A single histidine stands out in this binding site. It sits on a helix among mostly oily neighbors, and it can both form hydrogen bonds and stack against other side chains. The target is the ferrous iron transporter FeoA-like domain-containing protein from Bacteria, and the binder is a nanobody. Every structure and every outcome described here comes from computation; nothing has been measured at the bench.

Target sequence: MSIGVAGPDLSARMSSASPIPLAELPDGQWATVADIPVPQDRADHDLVLRLMELGFVPGERVRIVAEGLGRRDPLAVRVGRSTFALRHHEAALILVNVHP

Starting nanobody: QVQLVESGGGSVQAGGSLRLSCAASGYTDSSYFMAWFRQAPGKGDERVAVISPSGGTTNYADSVKGRFTISQDNAKNTVYLQMNSLKPEDTALYYCASLGPTPSGRLRWNWGQGTQVTVSS

Predicted complex (target, then binder):
């Protein structure tokens, strides 16, 4: 991407591929947080807001950090320059577009 | 639909200060976050600062911590970026953005047109 492109780079918005839950992202695969439906459940809405405060906002890059052969709950997720342990339900609330 | 209008950009010498403003109009309720992004030559977009209107929570890129301050007008939908101790590497097109529900029921960023900041040594 170059400075000569008008406006921010929003290429993730133009993807025709369906986003998947972050909880389903394969280990080591980069993805970008997608636009998501507003959660209707209040508890889920509050969780999404807290995750967004940690940096899980549309357009942000994420990757699952592999921890060997153990279960993926909690899931170690890199967002920006930080890594967080997310419960499966929390990771299921965030949608991502997988990078090619 | 929210419309965002940035202002306050311009040219300053290194060590100087600028204050950017972002006025929102149109659809004005329920933004969850307001942010400033910047795009510099040869670099990707960088989220510079984020503020939560409801919680007063702020977050800054490491590159600007201690020098930039995001704030908001309590009359809502106006955010500021106070930029102090400016460096040539702060030269960029700065965009205001609003994250919140859209009429289609999705959480996404709305973007302004941007305002140019140029810092000369």
């Amino acid at each position: 991407m170059s400075i000569g492109v008008a406006g921010p780079d929003l290429s993730a918005r133009m993807s025709s591929a369906s986003p998947i839950p972050l909880a389903e992202l394969p280990d080591g695969q980069w993805a970008t947080v997608a636009d998501i439906p507003v959660p209707q459940d209040r508890a889920d809405h509050d969780l999404v807001l807290r995750l967004m405060e940690l940096g899980f906002v549309p357009g942000e890059r994420v990757r699952i950090v592999a921890e060997g052969l153990g279960r993926r709950d909690p899931l170690a997720v890199r967002v920006g320059r930080s890594t967080f342990a997310l419960r499966h339900h929390e990771a299921a609330l965030i949608l991502v577009n997988v990078h090619p | 639909q929210v419309q965002l209008v940035e202002s306050g950009g311009g040219s300053v010498q290194a060590g100087g200060s600028l204050r950017l403003s972002c006025a929102a109009s149109g659809y004005t309720d329920s933004s969850y976050f307001m942010a400033w992004f910047r795009q510099a030559p040869g670099k990707g977009d960088e989220r510079v600062a984020v503020i939560s209107p409801s919680g007063g929570t702020t977050n800054y890129a490491d590159s600007v911590k201690g020098r930039f301050t995001i704030s908001q007008d309590n009359a809502k939908n106006t955010v500021y970026l106070q930029m102090n101790s400016l460096k040539p590497e702060d030269t960029a097109l700065y965009y205001c953005a609003s994250l919140g529900p859209t009429p289609s029921g999705r959480l996404r960023w709305n973007w302004g047109q941007g305002t140019q900041v140029t810092v000369s040594s």

Residues are numbered sequentially along each chain as shown, not by an antibody numbering scheme. The histidine is the target's H45, which shares its helical face with V48, L49, M52 and E53. Beside it runs a loop, D35 to V38, that offers one acidic side chain and a stretch of exposed backbone. V57 and P58 add a greasy patch, while E60 and R81 supply charge. The nanobody reaches this surface mostly through CDR3, with help from CDR1 and the framework. Each round tests one replacement on the reference, meaning the best design so far.

### Round 1: W109T

W109T ranks far worse than the starting design, so the reference is unchanged. In the reference, the binder's W109, in CDR3, lies against the target's V57 and P58, and its side chain hydrogen-bonds to the backbone of P58. With T109, the model no longer settles on a dependable binding position, so there are no new contacts to compare. A likely reason is size: threonine is far smaller than tryptophan and has no aromatic ring to cover the greasy patch.

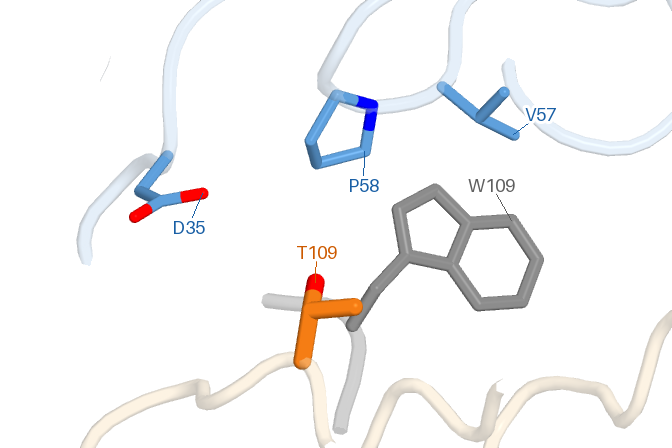
W109T in close-up, with the old side chain in gray, the new one in orange and the target's D35, V57 and P58 in blue. Here and below, any dashes link polar atoms that lie close in one sampled model; the description keeps to bonds found in a majority of the models.

### Round 2: L107R

L107R is predicted to bind more tightly, and it becomes the new reference. L107, in the middle of CDR3, pairs backbone to backbone with the target's I36 and nestles its side chain against I36, V38 and M52. R107 keeps the backbone pairing and the contact with M52, gives up the other two, and gains a hydrogen bond to H45.

The whole pose also shifts. The binder's Y32 loses its hydrogen bond to H45 and its contacts with H45 and L49, while S31 now meets L49 and S52 meets E53. The new polar contact with H45 may help, but the shift makes it hard to assign the gain to any one contact.

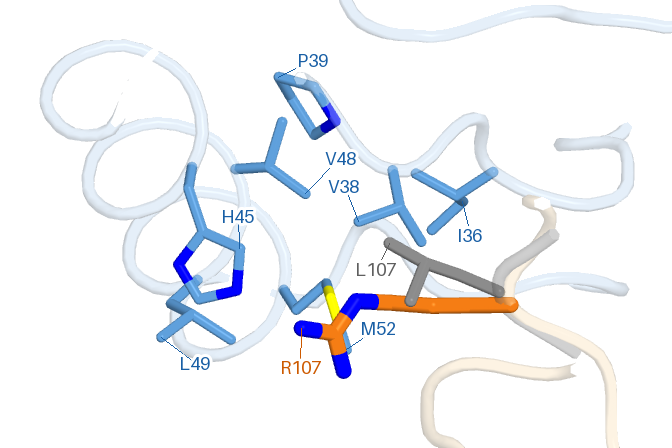
L107R beside the target's I36, V38, P39, H45, V48, L49 and M52.

### Round 3: R108K

R108K ranks worse, and the reference keeps its arginine. The binder's R108, also in CDR3, rests against the target's D35 and forms a salt bridge with it. K108 still touches D35, but the salt bridge is absent from the model, even though lysine is also positively charged. Next door, the side chain of R106 picks up a hydrogen bond to the backbone of D35, which evidently does not make up the difference. The missing salt bridge is the likeliest reason for the drop.

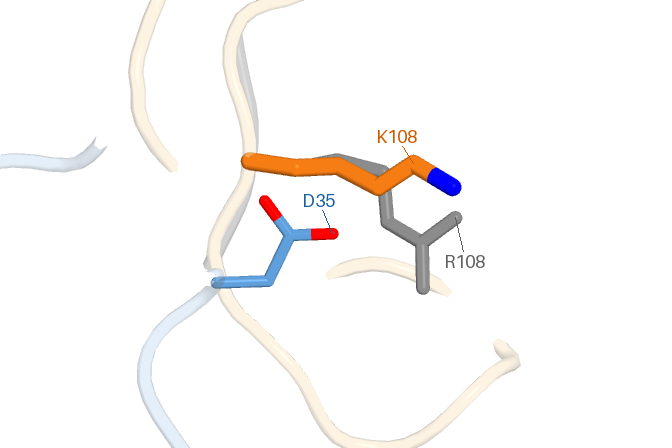
R108K facing the target's D35.

### Round 4: F33I

F33I is predicted to be strongly deleterious, ranking far worse, and is not carried forward. F33 belongs to CDR1 and covers the target's M52 and E53. With I33, the model cannot place the nanobody with any confidence, so the contacts themselves explain little. One plausible inference is that isoleucine, though also oily, lacks the broad aromatic ring that phenylalanine lays over this part of the helix.

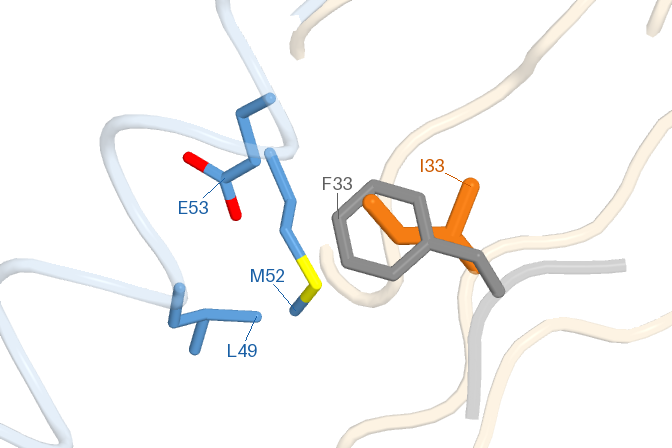
F33I near the target's L49, M52 and E53.

### Round 5: T57R

T57R ranks far worse, and the reference stands. T57, in CDR2, only grazes the target's E53. On paper, a positively charged arginine near an acidic residue looks attractive, yet the model finds no reliable pose for R57. Arginine is much bulkier than threonine, so crowding may outweigh any attraction, but without a trustworthy pose this remains a guess.

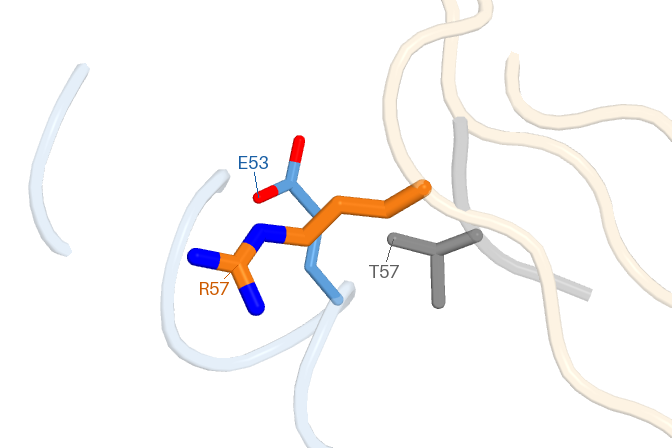
T57R near the target's E53.

### Round 6: R108N

By the score, R108N is inferior to the reference, which therefore stays in place. N108 does find partners: it hydrogen-bonds to the target's D35 and touches both D35 and P58. Elsewhere, the binder's R106 gains a hydrogen bond to the backbone of D35, and R107 reaches V38. What disappears is the salt bridge, since asparagine carries no charge. As with lysine at this position, that loss probably matters more than the contacts gained.

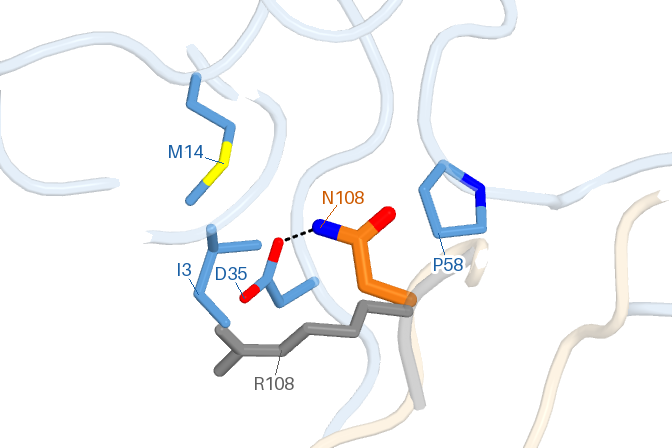
R108N with the target's I3, M14, D35 and P58.

### Round 7: R107Y

R107Y ranks better, and Y107 is carried forward in the new reference. The backbone pairing with the target's I36 persists, as does a side-chain hydrogen bond to H45. Y107 also spreads over V38, H45, V48 and M52, where R107 lay against M52 alone. R106 gains a hydrogen bond to the backbone of D35, and S31 lets go of L49. Tyrosine suits a mixed surface like this one: its ring can cover oily side chains while its hydroxyl hydrogen-bonds, which is probably why predicted binding is stronger.

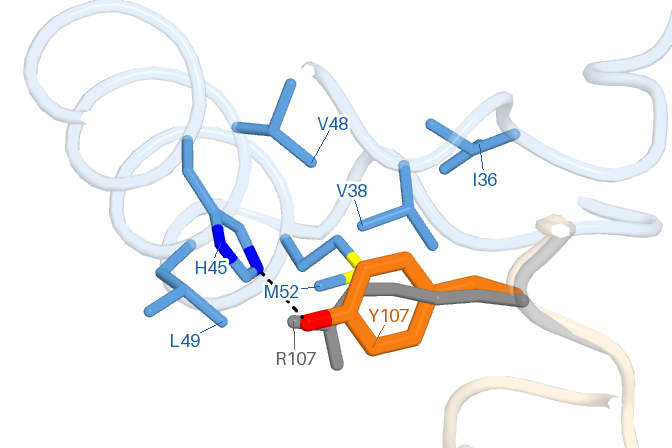
R107Y among the target's I36, V38, H45, V48, L49 and M52.

### Round 8: T28N

T28N is predicted to be neutral, ranking about the same, and the reference is kept. T28 sits in CDR1 but has no lasting contact with the target, and neither does N28. Exchanging one small polar residue for another away from the interface would be expected to change little.

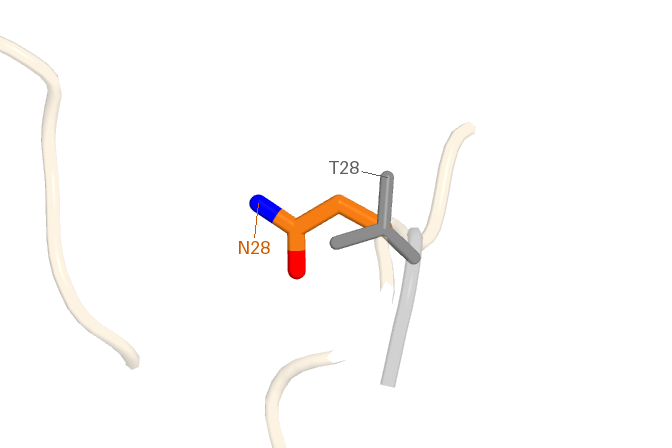
T28N, with no target residue close enough to be drawn.

### Round 9: R108L

R108L is predicted to bind far more weakly, so R108 remains in the reference. L108 still lies against the target's D35, but it can offer neither a charge nor a hydrogen bond from its side chain. The binder's N59 gains a hydrogen bond to the backbone of E53, without rescuing the ranking. An oily side chain set against an acidic one is a poor chemical match, and that fits the size of the drop.

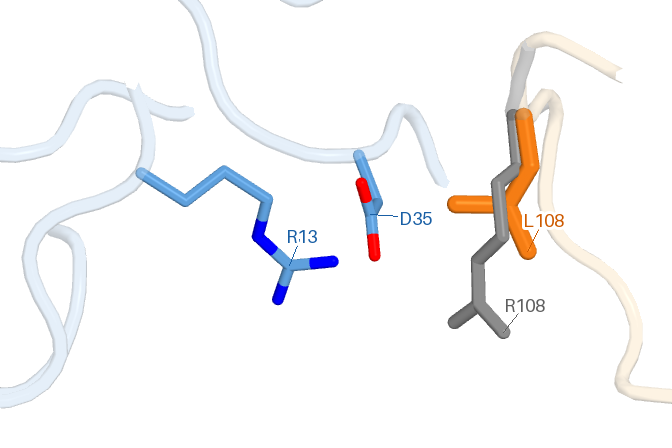
R108L near the target's R13 and D35.

### Round 10: F33V

The score puts F33V far below the reference, which is unchanged. This time there is a pose to read. V33 still meets the target's M52 but loses E53, which F33 also covered. Valine is smaller than phenylalanine and has no ring, so reduced coverage of the helix is a reasonable explanation, and one that also fits isoleucine's result here.

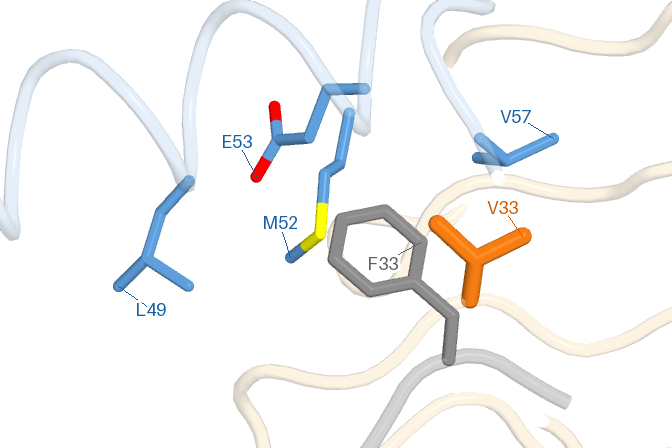
F33V with the target's L49, M52, E53 and V57.

### Round 11: T57S

T57S makes almost no difference to the ranking, and the reference keeps its threonine. S57 brushes the target's E53 just as lightly as T57 does. The binder's Y95, in the framework, loses its contact with P8, at no visible cost. Serine is small and polar like threonine, which probably explains why this change is tolerated where arginine was not.

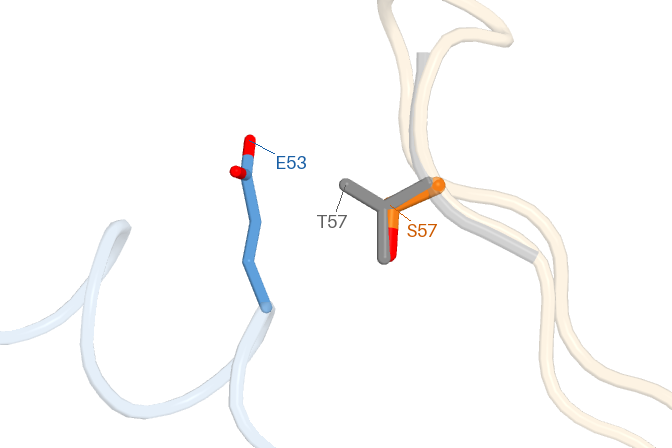
T57S beside the target's E53.

### Round 12: P103Q

P103Q lands level with the reference, which is not replaced. Although P103 is part of CDR3, it makes no lasting contact with the target, and Q103 makes none either. With nothing gained or lost at the interface, a flat result is unsurprising.

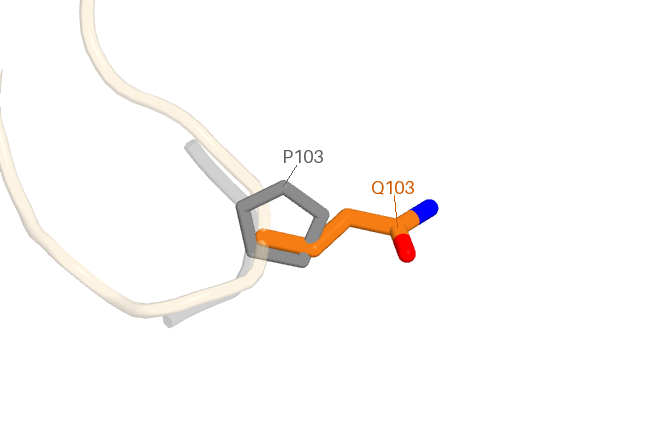
P103Q, with no target residue close enough to be drawn.

### Round 13: Y107N

Y107N ranks far worse, and Y107 stays. N107 keeps the backbone pairing with the target's I36, adds a side-chain hydrogen bond to the backbone of I36, and touches I36 and M52. It loses the hydrogen bond to H45 and the contacts with V38, H45 and V48.

Other residues rearrange. The binder's Y32 now hydrogen-bonds to H45 and meets L49 and M52, while S52 leaves E53. Even so, the ranking falls steeply. Asparagine is polar but small and has no ring, so it probably cannot replace the surface that tyrosine covers.

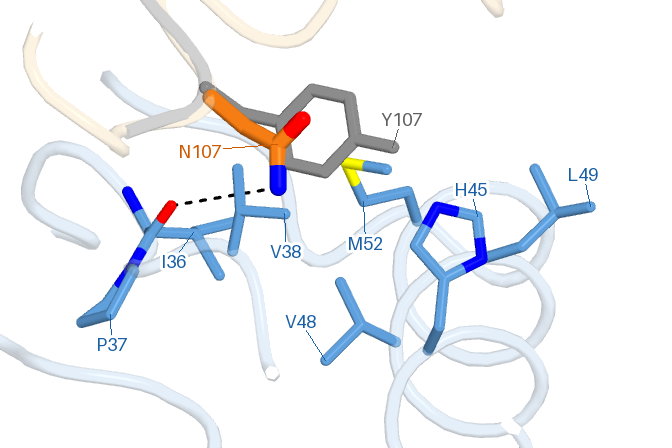
Y107N with the target's I36, P37, V38, H45, V48, L49 and M52.

### Round 14: R106D

With R106D, predicted binding is weaker, and the reference is retained. The side chain of R106, in CDR3, hydrogen-bonds to the backbone of the target's D35 and lies along D35 and P37. D106 only skims D35, I36, P37 and V38. The replacement also swaps a positive charge for a negative one beside an acidic residue, so repulsion from D35 is a likely contributor.

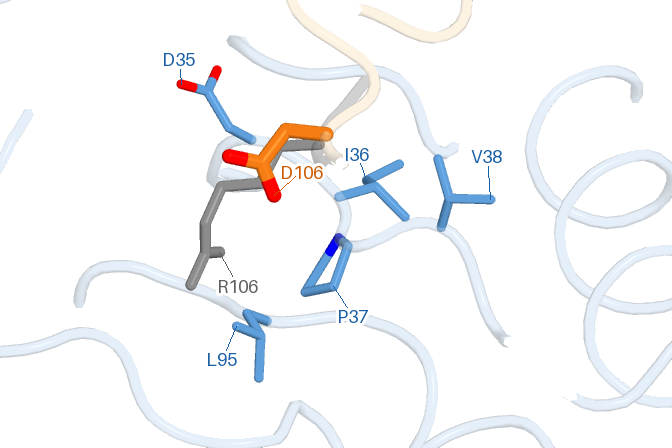
R106D near the target's D35, I36, P37, V38 and L95.

### Round 15: L99F

L99F ranks far worse and leaves the reference as it was. L99, in CDR3, fits against the target's M52, V57 and P58. F99 is also oily, but the model gives it no dependable pose. The larger ring may not fit in the space leucine occupies, though no contacts are available to confirm that.

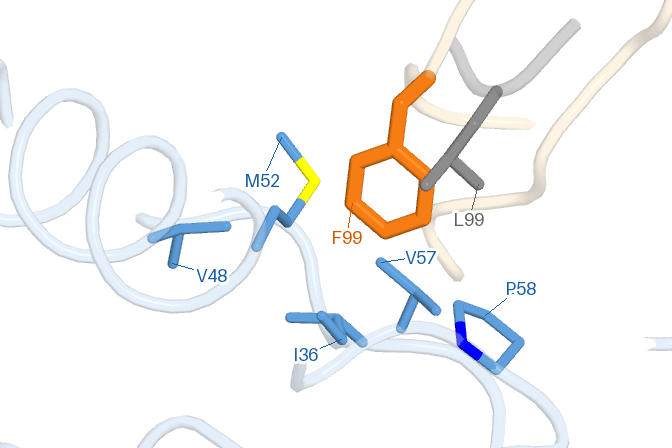
L99F near the target's I36, V48, M52, V57 and P58.

### Round 16: G105S

G105S ranks about the same, so G105 stays in the reference. G105 pairs backbone to backbone with the target's V38, and S105 does too. This contact does not depend on the side chain, which may be why a small one is accepted. The binder's R106 loses its hydrogen bond to the backbone of D35, yet the ranking hardly moves, so that bond alone does not appear decisive.

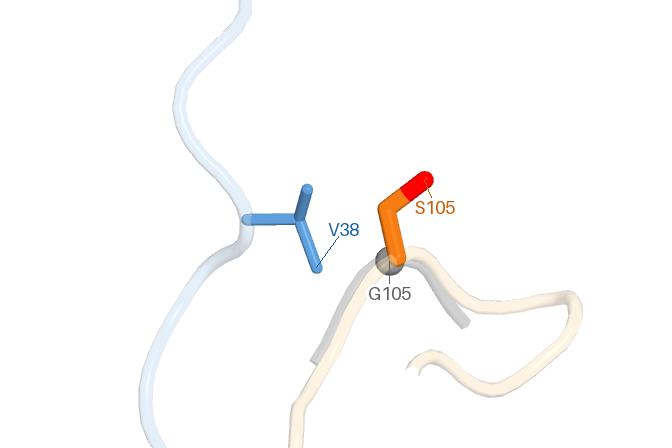
G105S beside the target's V38.

### The design that comes out ahead

The overall best is the design set in round 7. It differs from the start at one position, where L107 became R107 and then Y107, and it ranks far better than the starting design. Its modelled interface carries moderate confidence.

Final nanobody: QVQLVESGGGSVQAGGSLRLSCAASGYTDSSYFMAWFRQAPGKGDERVAVISPSGGTTNYADSVKGRFTISQDNAKNTVYLQMNSLKPEDTALYYCASLGPTPSGRYRWNWGQGTQVTVSS

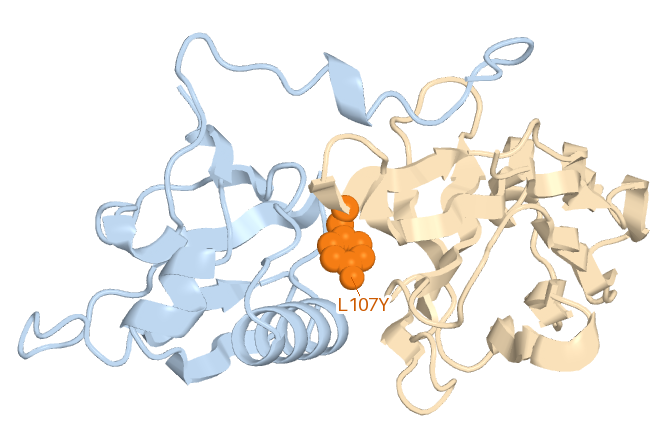
The whole final complex, with the target in pale blue, the binder in pale orange and the changed side chain, Y107, as orange spheres.

### What this target wants from a binder

The predictions favor a CDR3 that runs along the target's D35 to V38 loop and reaches H45. Position 107 matters most among the changes tried. Tyrosine, which combines a broad ring with a hydrogen bond to H45, ranks above arginine, and arginine ranks above leucine. Asparagine falls far below tyrosine, so polarity without size looks insufficient. Part of arginine's gain may come from the shift in pose.

At position 108, the predictions favor arginine and its salt bridge with D35. Lysine and asparagine rank worse, and leucine far worse, so touching D35 is not enough. Position 106 also favors arginine over aspartate, and a negative charge beside D35 is best avoided.

The greasy contacts look demanding about shape. Position 33 favors phenylalanine against M52 and E53 over the smaller isoleucine and valine. Position 109 favors tryptophan over threonine against V57 and P58, and position 99 favors leucine over the larger phenylalanine. Position 57 accepts a small polar residue but not arginine.

Positions 28 and 103, which lie off the interface, tolerate the single replacement tried at each, as does position 105, where the backbone makes the contact. The framework salt bridges, from the binder's R47 to E60 and from its D62 to R81, persist in the final model. No replacement tested them, so keeping them is a sensible precaution rather than a demonstrated need.